Engineer: The target is a DUF302 domain-containing protein from Gammaproteobacteria, possibly a single domain of it: MYCVMTTEKTFEQACEALSITVTSIPFGVLHIHDLGATLRSKGFDFAEECRVFEVCGPGDASRVLAADMRLNMALPCRISVFTEQGQVKIGMIEPVYLLSCLTDDAAIQTVAAEVQAKLTRAIEQAAQ

The starting nanobody, numbered sequentially rather than by an antibody scheme, is: EVQLVESGGGLVQAGGSLRLSCVASGIGASLDSAAWYRQPPGNERDWVATIVGSSTKYADSVKGRFTVSRDNAKNTLYLQMNSLEPEDTATYYCWDQREIIWGQGTLVTVSS

Predicted starting complex, target first:
């Protein structure tokens, strides 16, 4: 359900590391949402750092959407870098878990497993 | 639309050097987050090197021999390849992480 790893890197170092590690699988970073900064800019007392990376492997996305177009509503994949209880963390909702909630299609489950393996490796490498 | 054009490929002797260029053009063109890949004949496309901001990372097979760099004023990504070996023979591709686009590739042939 969750894939979350703690890192000794600073928050900014973890964000940069994640951007680098996803290039090798190769996933694009479509958008980065700085939720922490956004909440503070709107006047909320939000002490933590939280940055959400929308990541996309277009070949994998194309395979999923060819099988079931409704799954677009669960894409792109999101990896977050955030602080919690004095620690910097990098994590995602597991693609296998997320898509298994939406479909029993074996072909989609195969793609989800491939994507999860790639993204888990990228997160592990970024956290090191 | 952003386009990537690689150049600088060719035939080179083992032990030689070659510098590849990738020029990005189009509205919003940037190579802030970009990578080099290579595809040996009859094989899969393999990751070579990445640059994000000022940080770089290299595949183990090219560490110490290849250097990726970027000239922001020219929207150009470079790959300096030194101490070339026949195993480096491949079509080299530039890849932009933001636009998720590939160049057409430039062929590098390293002869023994």
């Amino acid at each position: 359900m969750y894939c979350v790893m703690t890192t000794e890197k600073t928050f900014e170092q973890a964000c940069e590391a994640l951007s680098i590690t996803v290039t090798s699988i190769p996933f694009g970073v479509l958008h980065i949402h700085d939720l922490g900064a956004t909440l503070r800019s709107k006047g909320f007392d939000f002490a933590e750092e939280c940055r959400v990376f929308e990541v996309c492997g277009p070949g994998d996305a194309s395979r999923v959407l060819a099988a079931d177009m409704r799954l677009n509503m669960a894409l792109p994949c999101r990896i977050s870098v955030f602080t919690e209880q004095g620690q910097v963390k990098i994590g995602m909702i597991e693609p296998v878990y997320l898509l298994s909630c939406l479909t029993d299609d074996a072909a989609i489950q195969t793609v989800a497993a491939e994507v999860q393996a790639k993204l888990t490796r990228a997160i592990e490498q970024a956290a090191q | 639309e952003v386009q990537l054009v690689e150049s600088g490929g060719g035939l080179v002797q083992a032990g030689g050097s070659l510098r590849l260029s990738c020029v990005a053009s189009g509205i919003g063109a940037s190579l802030d987050s970009a990578a080099w890949y290579r595809q040996p004949p009859g094989n899969e496309r393999d990751w070579v090197a990445t640059i994000v901001g000022s940080s770089t990372k290299y595949a183990d097979s090219v560490k110490g021999r290849f250097t990726v760099s970027r000239d922001n004023a020219k929207n150009t990504l470079y790959l300096q390849m030194n101490s070339l070996e026949p195993e480096d023979t491949a079509t080299y591709y530039c890849w932009d992480q933001r636009e998720i686009i590939w160049g057409q590739g430039t062929l590098v042939t390293v002869s023994s």

Analyst: All structures and binding effects here are computed estimates, untested by experiment.

Engineer: The first candidate is Ile100→Phe, in the binder's CDR3. What does the isoleucine touch, and what follows?

Analyst: It rests against the target's Gly28, Leu30 and Pro58. The mutation is predicted to be very harmful, and no reliable binding pose emerges. The rigid ring may be hard to accommodate in this version of the interface. The starting design remains the template, the best design so far, on which each candidate is built.

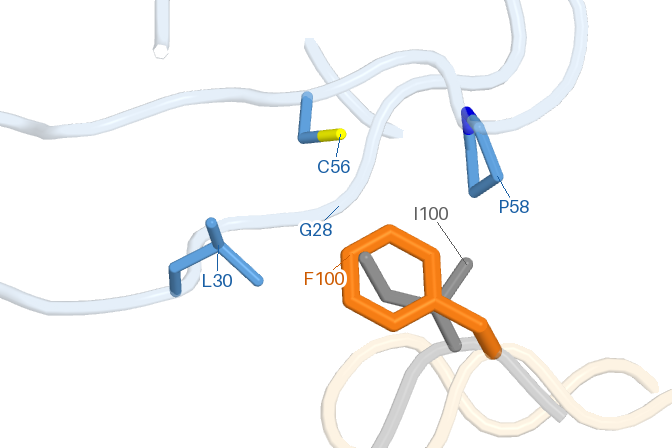
Ile100→Phe near the target's Gly28, Leu30, Cys56 and Pro58, with the old side chain gray, the new one orange and target residues blue. Here and below, any dashes link polar atoms that lie close in one sampled model; a bond that most other predictions lack is treated as absent in the text.

Engineer: What about Lys57→Ile, in CDR2?

Analyst: The lysine lies against the target's helical Ile20. This candidate is expected to be a much weaker binder, with no trustworthy placement on the target. Pairing two isoleucines sounds attractive, but a side chain branched near the backbone probably cannot bend aside as lysine can.

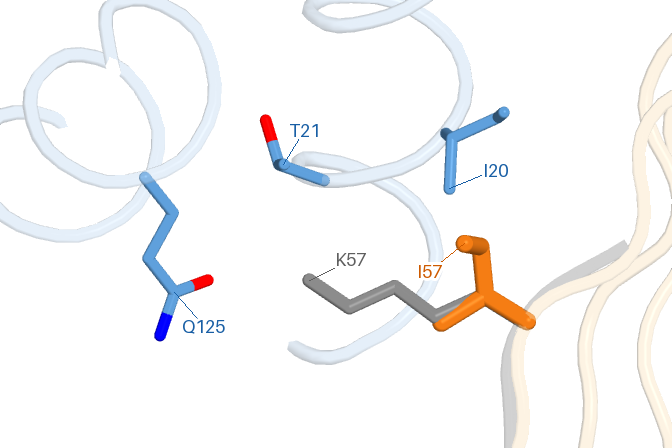
Lys57→Ile, overlaid on the earlier pose, with the target's Ile20, Thr21 and Gln125.

Engineer: And Ser55→Lys, also in CDR2?

Analyst: The serine touches the target's Glu16 and hydrogen-bonds to it. The swap is predicted to be harmless, without any gain. Lysine keeps the contact but loses the hydrogen bond, and an exposed pair of opposite charges may be worth little in water. The template keeps serine.

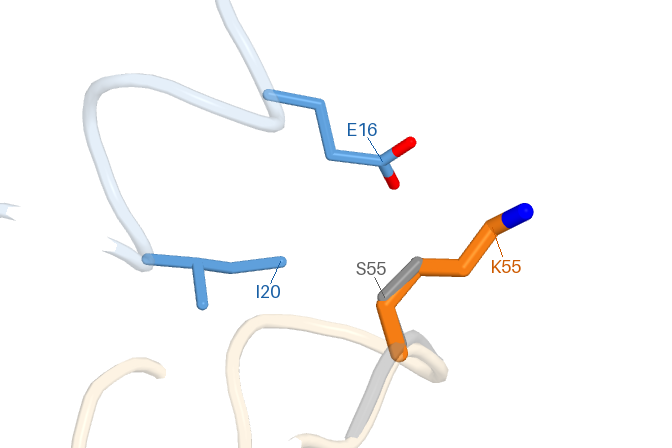
Ser55→Lys beside the target's Glu16 and Ile20.

Engineer: Lys57→Gly removes the side chain that leans on the target's Ile20. What happens?

Analyst: The modelled interface improves, and this becomes the template. Glycine only grazes Ile20, and the binder's Ser55 stops packing against Glu16 while keeping its hydrogen bond. Lost contacts don't explain a gain, but extra room or backbone freedom may let CDR2 settle against the helix.

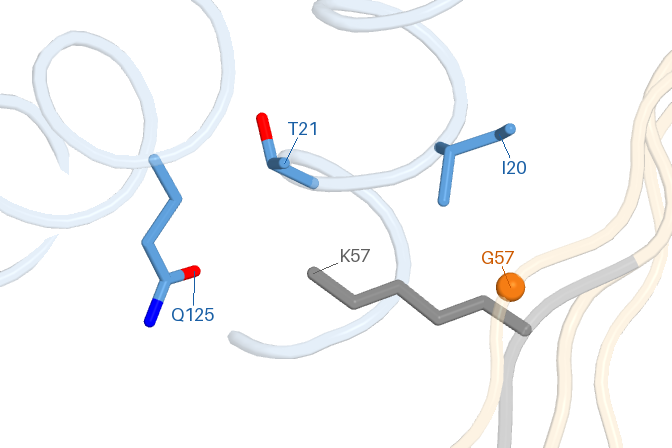
Lys57→Gly with the target's Ile20, Thr21 and Gln125.

Engineer: How does Thr50→Asn, in CDR2, fare?

Analyst: The threonine sits against the target's Ile20 and Thr23 and forms a hydrogen bond with Thr23. Replacing it is expected to reduce affinity sharply, and the complex has no dependable pose. Asparagine can hydrogen-bond too, but its amide reaches farther and it lacks threonine's methyl, so it probably fits poorly.

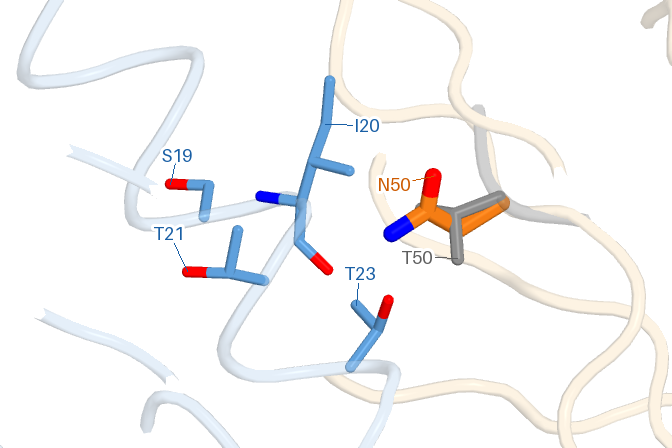
Thr50→Asn, overlaid on the earlier pose, with the target's Ser19, Ile20, Thr21 and Thr23.

Engineer: What does Arg98→Phe do in CDR3?

Analyst: The arginine just brushes the target's Val29. The candidate is predicted to bind more weakly, even though phenylalanine packs against both Val29 and Ile32. Those contacts don't account for the loss; perhaps seating the ring disturbs the loop. Arginine stays.

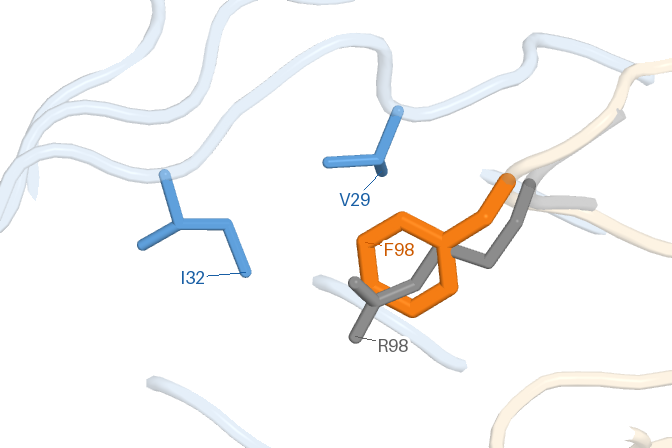
Arg98→Phe near the target's Val29 and Ile32.

Engineer: Back in CDR2, what about Val52→Ser?

Analyst: Valine contacts the target's Ser19 and Ile20. Predicted binding is essentially unchanged. The smaller serine hardly reaches either residue, which suggests that valine's packing contributes little. With nothing gained, the template retains valine.

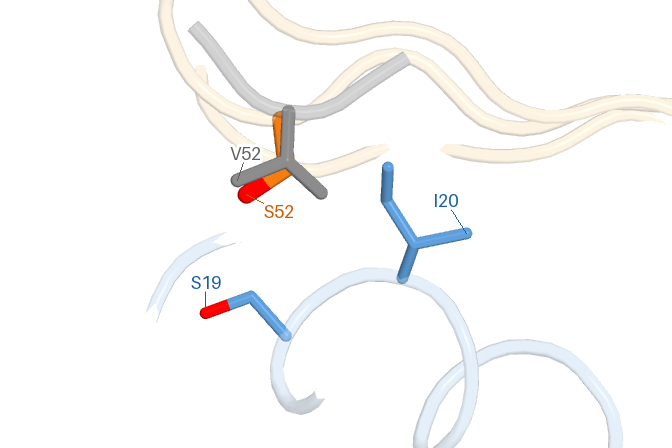
Val52→Ser beside the target's Ser19 and Ile20.

Engineer: And Val52→Tyr, at that same contact with Ser19 and Ile20?

Analyst: The modelled interface deteriorates. Tyrosine lies against the target's Glu16 and Ser19 but gives up Ile20, and the binder's framework Trp102 loses its contact with the target's Pro26. The large ring may shift the whole nanobody, so this position seems to accept shrinking more readily than growth.

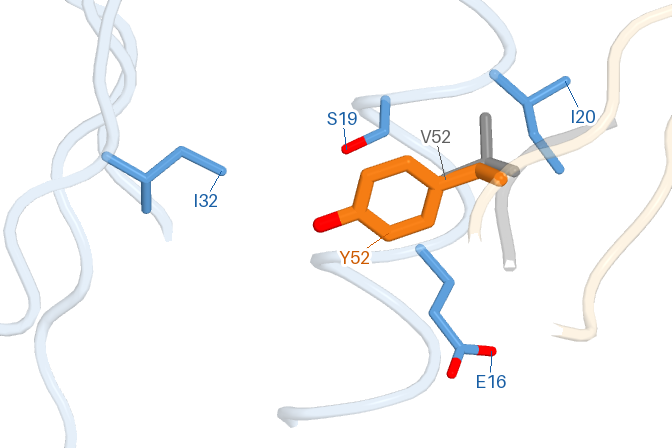
Val52→Tyr among the target's Glu16, Ser19, Ile20 and Ile32.

Engineer: Thr50→Val keeps the shape of the residue that meets the target's Ile20 and Thr23. What is the result?

Analyst: It is predicted to bind far more weakly, with no credible pose. Valine has a methyl in place of threonine's hydroxyl, so it cannot hydrogen-bond to Thr23. Taken with the asparagine result, this suggests that the site needs both the hydroxyl and the compact shape.

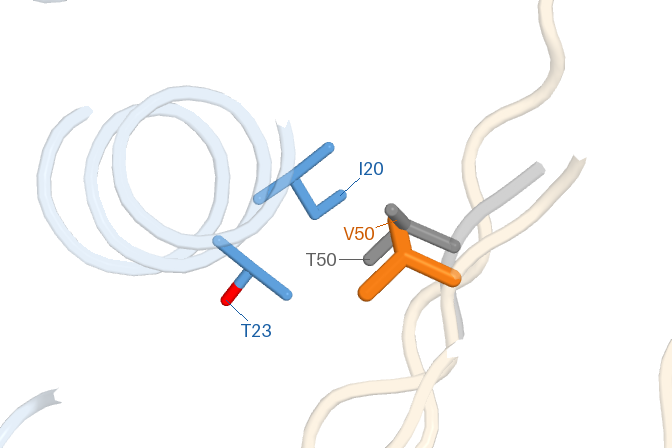
Thr50→Val with the target's Ile20 and Thr23.

Engineer: What about Arg98→Leu, where arginine skims the target's Val29?

Analyst: That mutation is predicted to be harmless, though no help, and is not kept. Leucine also makes only a glancing contact with Val29. The positive charge therefore looks dispensable, and the trouble with phenylalanine more likely comes from its ring.

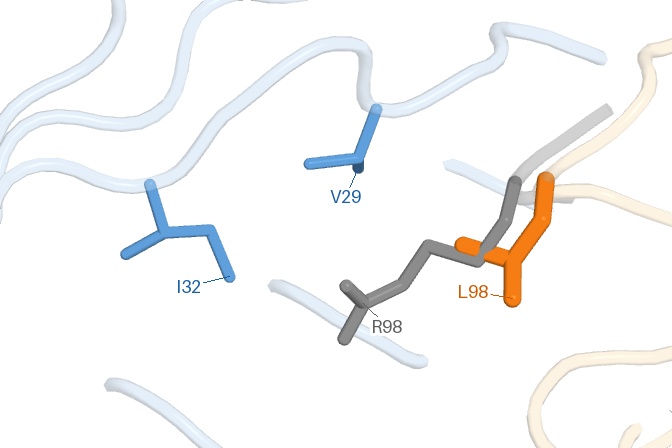
Arg98→Leu near the target's Val29 and Ile32.

Engineer: In CDR1, how does Ala35→Ser do?

Analyst: Alanine is at the edge of contact with the target's Thr23. The candidate is expected to be a weaker binder. Serine's contact is just as faint, so the contacts offer no explanation, although a hydroxyl without a partner could be costly in a sheltered spot. Alanine stays.

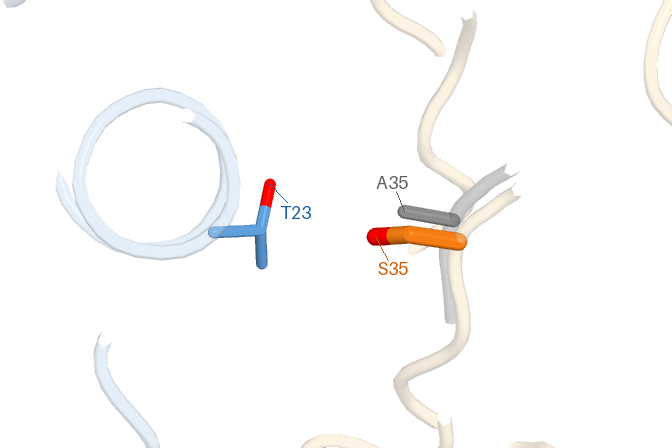
Ala35→Ser beside the target's Thr23.

Engineer: Ser55→Leu replaces the serine that hydrogen-bonds to the target's Glu16. What comes of it?

Analyst: It is expected to enhance affinity, and it joins Gly57 in the template. Leucine packs against Glu16, plausibly along the nonpolar part of that side chain. Elsewhere, the binder's Trp47 gains contact with the target's Ile20, while its Trp95 loses Gly28 and its Gln97 loses Thr23. The benefit may thus come partly from a small repositioning of the nanobody.

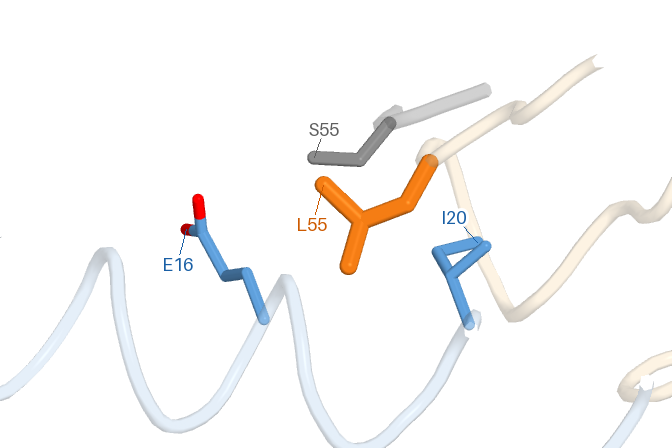
Ser55→Leu with the target's Glu16 and Ile20.

Engineer: What happens with Gly57→Pro?

Analyst: Glycine scarcely meets the target's Ile20. With proline, the modelled interface deteriorates severely, and the binder's placement becomes uncertain. Proline restricts the backbone and removes its amide hydrogen. Since isoleucine also fares badly here, while lysine is tolerated and glycine preferred, flexibility seems to matter.

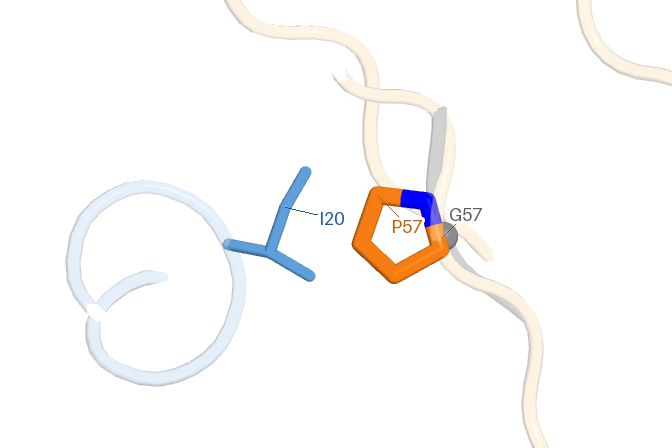
Gly57→Pro, overlaid on the earlier pose, with the target's Ile20.

Engineer: And Leu55→Trp, where leucine rests on the target's Glu16?

Analyst: This is predicted to be very harmful, leaving no convincing pose. Tryptophan's broad, rigid rings are probably too much for a space that accepts the slimmer leucine or lysine.

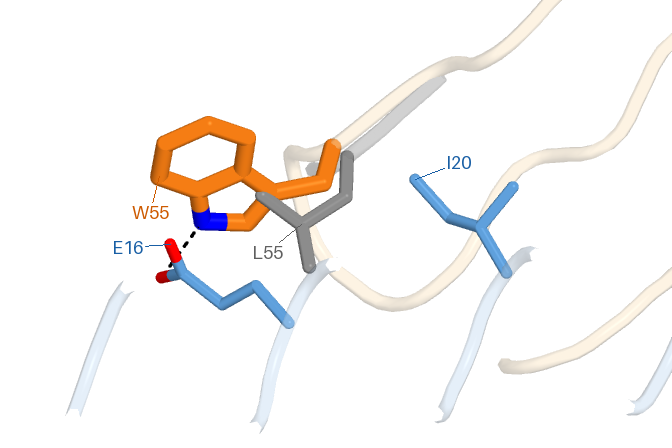
Leu55→Trp beside the target's Glu16 and Ile20.

Engineer: Leu55→Thr puts something smaller at that Glu16 contact. How does it compare?

Analyst: It is expected to reduce affinity. Threonine touches the target's Ile20 instead of Glu16, and the binder's Gln97 regains contact with the target's Thr23. The short, branched side chain apparently cannot replace leucine's cover of Glu16, so leucine stays.

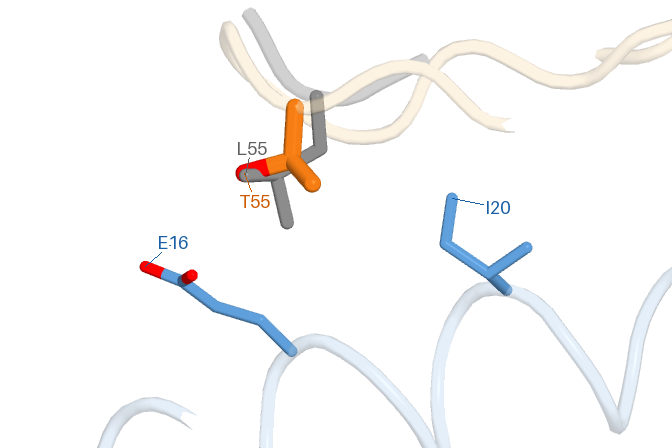
Leu55→Thr with the target's Glu16 and Ile20.

Engineer: Returning to CDR3, what about Ile100→Leu?

Analyst: In the current template, isoleucine contacts the target's Gly28 and Pro58. The candidate is expected to be a far weaker binder. Leucine leaves Gly28 and lies against Leu30, Cys56 and Pro58, while the binder's Gln97 again touches Thr23. These contacts don't readily explain so large a loss, but where the side chain points may matter more than how hydrophobic it is.

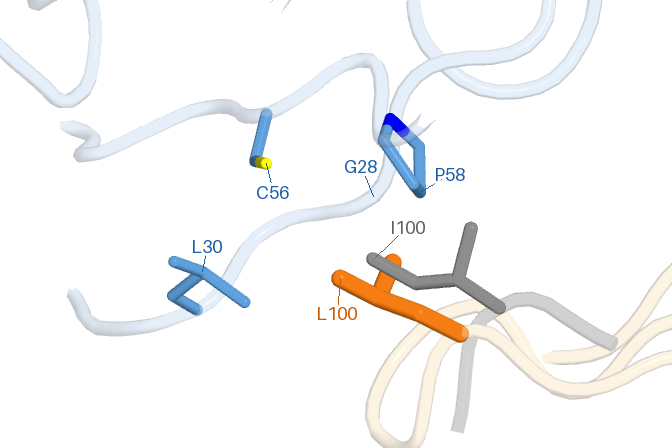
Ile100→Leu among the target's Gly28, Leu30, Cys56 and Pro58.

Engineer: What does Ile100→Phe do on this template, again replacing the isoleucine at the target's Gly28 and Pro58?

Analyst: This time it is predicted to bind much more tightly, and it becomes the template. The ring keeps Pro58 and reaches the target's loop residues Pro26 and Phe27; aromatic rings pair well with prolines and with each other. The same mutation is predicted to be very harmful in the starting design, which differs only at positions 55 and 57. Gly57 and Leu55 may position the binder so that the ring fits, though no candidate separates their roles in this.

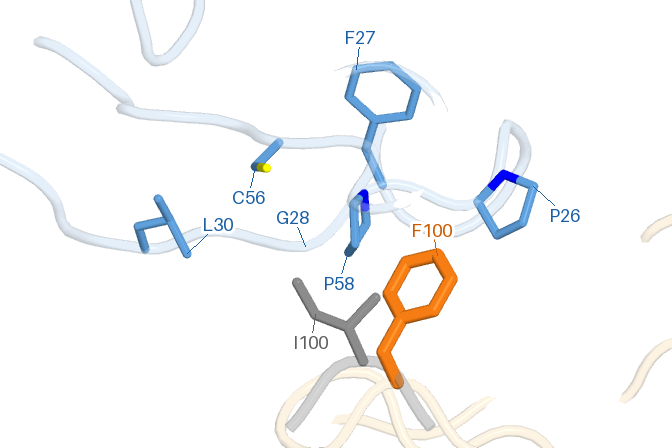
Ile100→Phe with the target's Pro26, Phe27, Gly28, Leu30, Cys56 and Pro58.

Engineer: And Thr50→Asp?

Analyst: Threonine still packs against the target's Ile20 and Thr23 and hydrogen-bonds to the latter. Aspartate is expected to reduce affinity drastically, and no reliable pose is found. Burying a charge beside Ile20 is probably costly, and, like asparagine and valine, aspartate cannot supply threonine's pairing of hydroxyl and methyl.

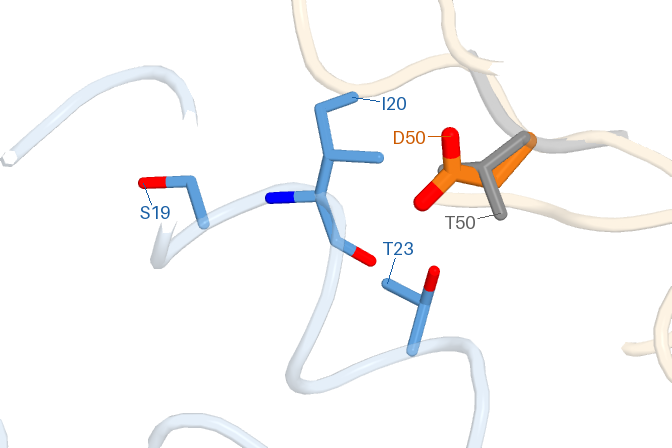
Thr50→Asp, overlaid on the earlier pose, with the target's Ser19, Ile20 and Thr23.

Engineer: Which design comes out best overall?

Analyst: The one carrying Ser55→Leu + Lys57→Gly + Ile100→Phe. It is predicted to bind far more tightly than the starting nanobody, with a confidently modelled interface. Its sequence is: EVQLVESGGGLVQAGGSLRLSCVASGIGASLDSAAWYRQPPGNERDWVATIVGSLTGYADSVKGRFTVSRDNAKNTLYLQMNSLEPEDTATYYCWDQREFIWGQGTLVTVSS

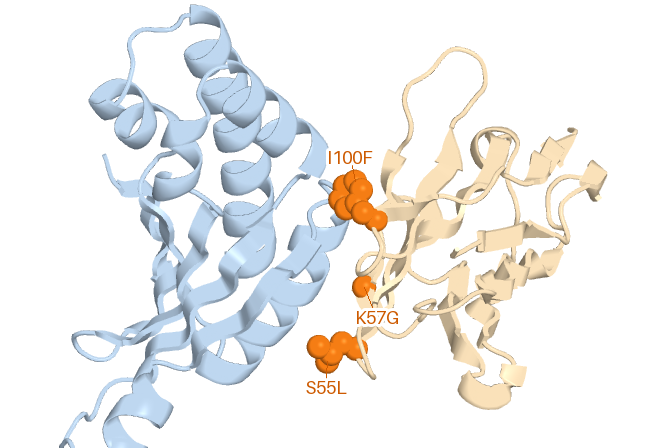
The final complex, with the target pale blue, the binder pale orange and the side chains that differ from the start as orange spheres.

Engineer: What does this target want from a binder?

Analyst: The predictions favor a close fit along the target's helix from Glu16 to Ser24, with aromatic cover for the loop that follows. On the helix, they favor the binder's Thr50 hydrogen-bonding to Thr23, leucine at 55 against Glu16, glycine at 57, a small residue at 52 and alanine at 35. On the loop, they favor phenylalanine at 100 against Pro26, Phe27 and Pro58, in the company of Leu55 and Gly57.

The binder's Tyr37, Trp95 and Trp102 also surround Pro26, and Trp47 covers Ile20 and Ser24. Tyr37 hydrogen-bonds to the target's backbone at Thr23 and Ser24, and Gln97 does so at Phe27. None of these five is varied, so their importance is inferred from contacts alone.

The predictions argue against replacing Thr50, and against isoleucine or proline at 57, threonine at 55, leucine at 100, and the bulky rings tried at 52, 55 and 98.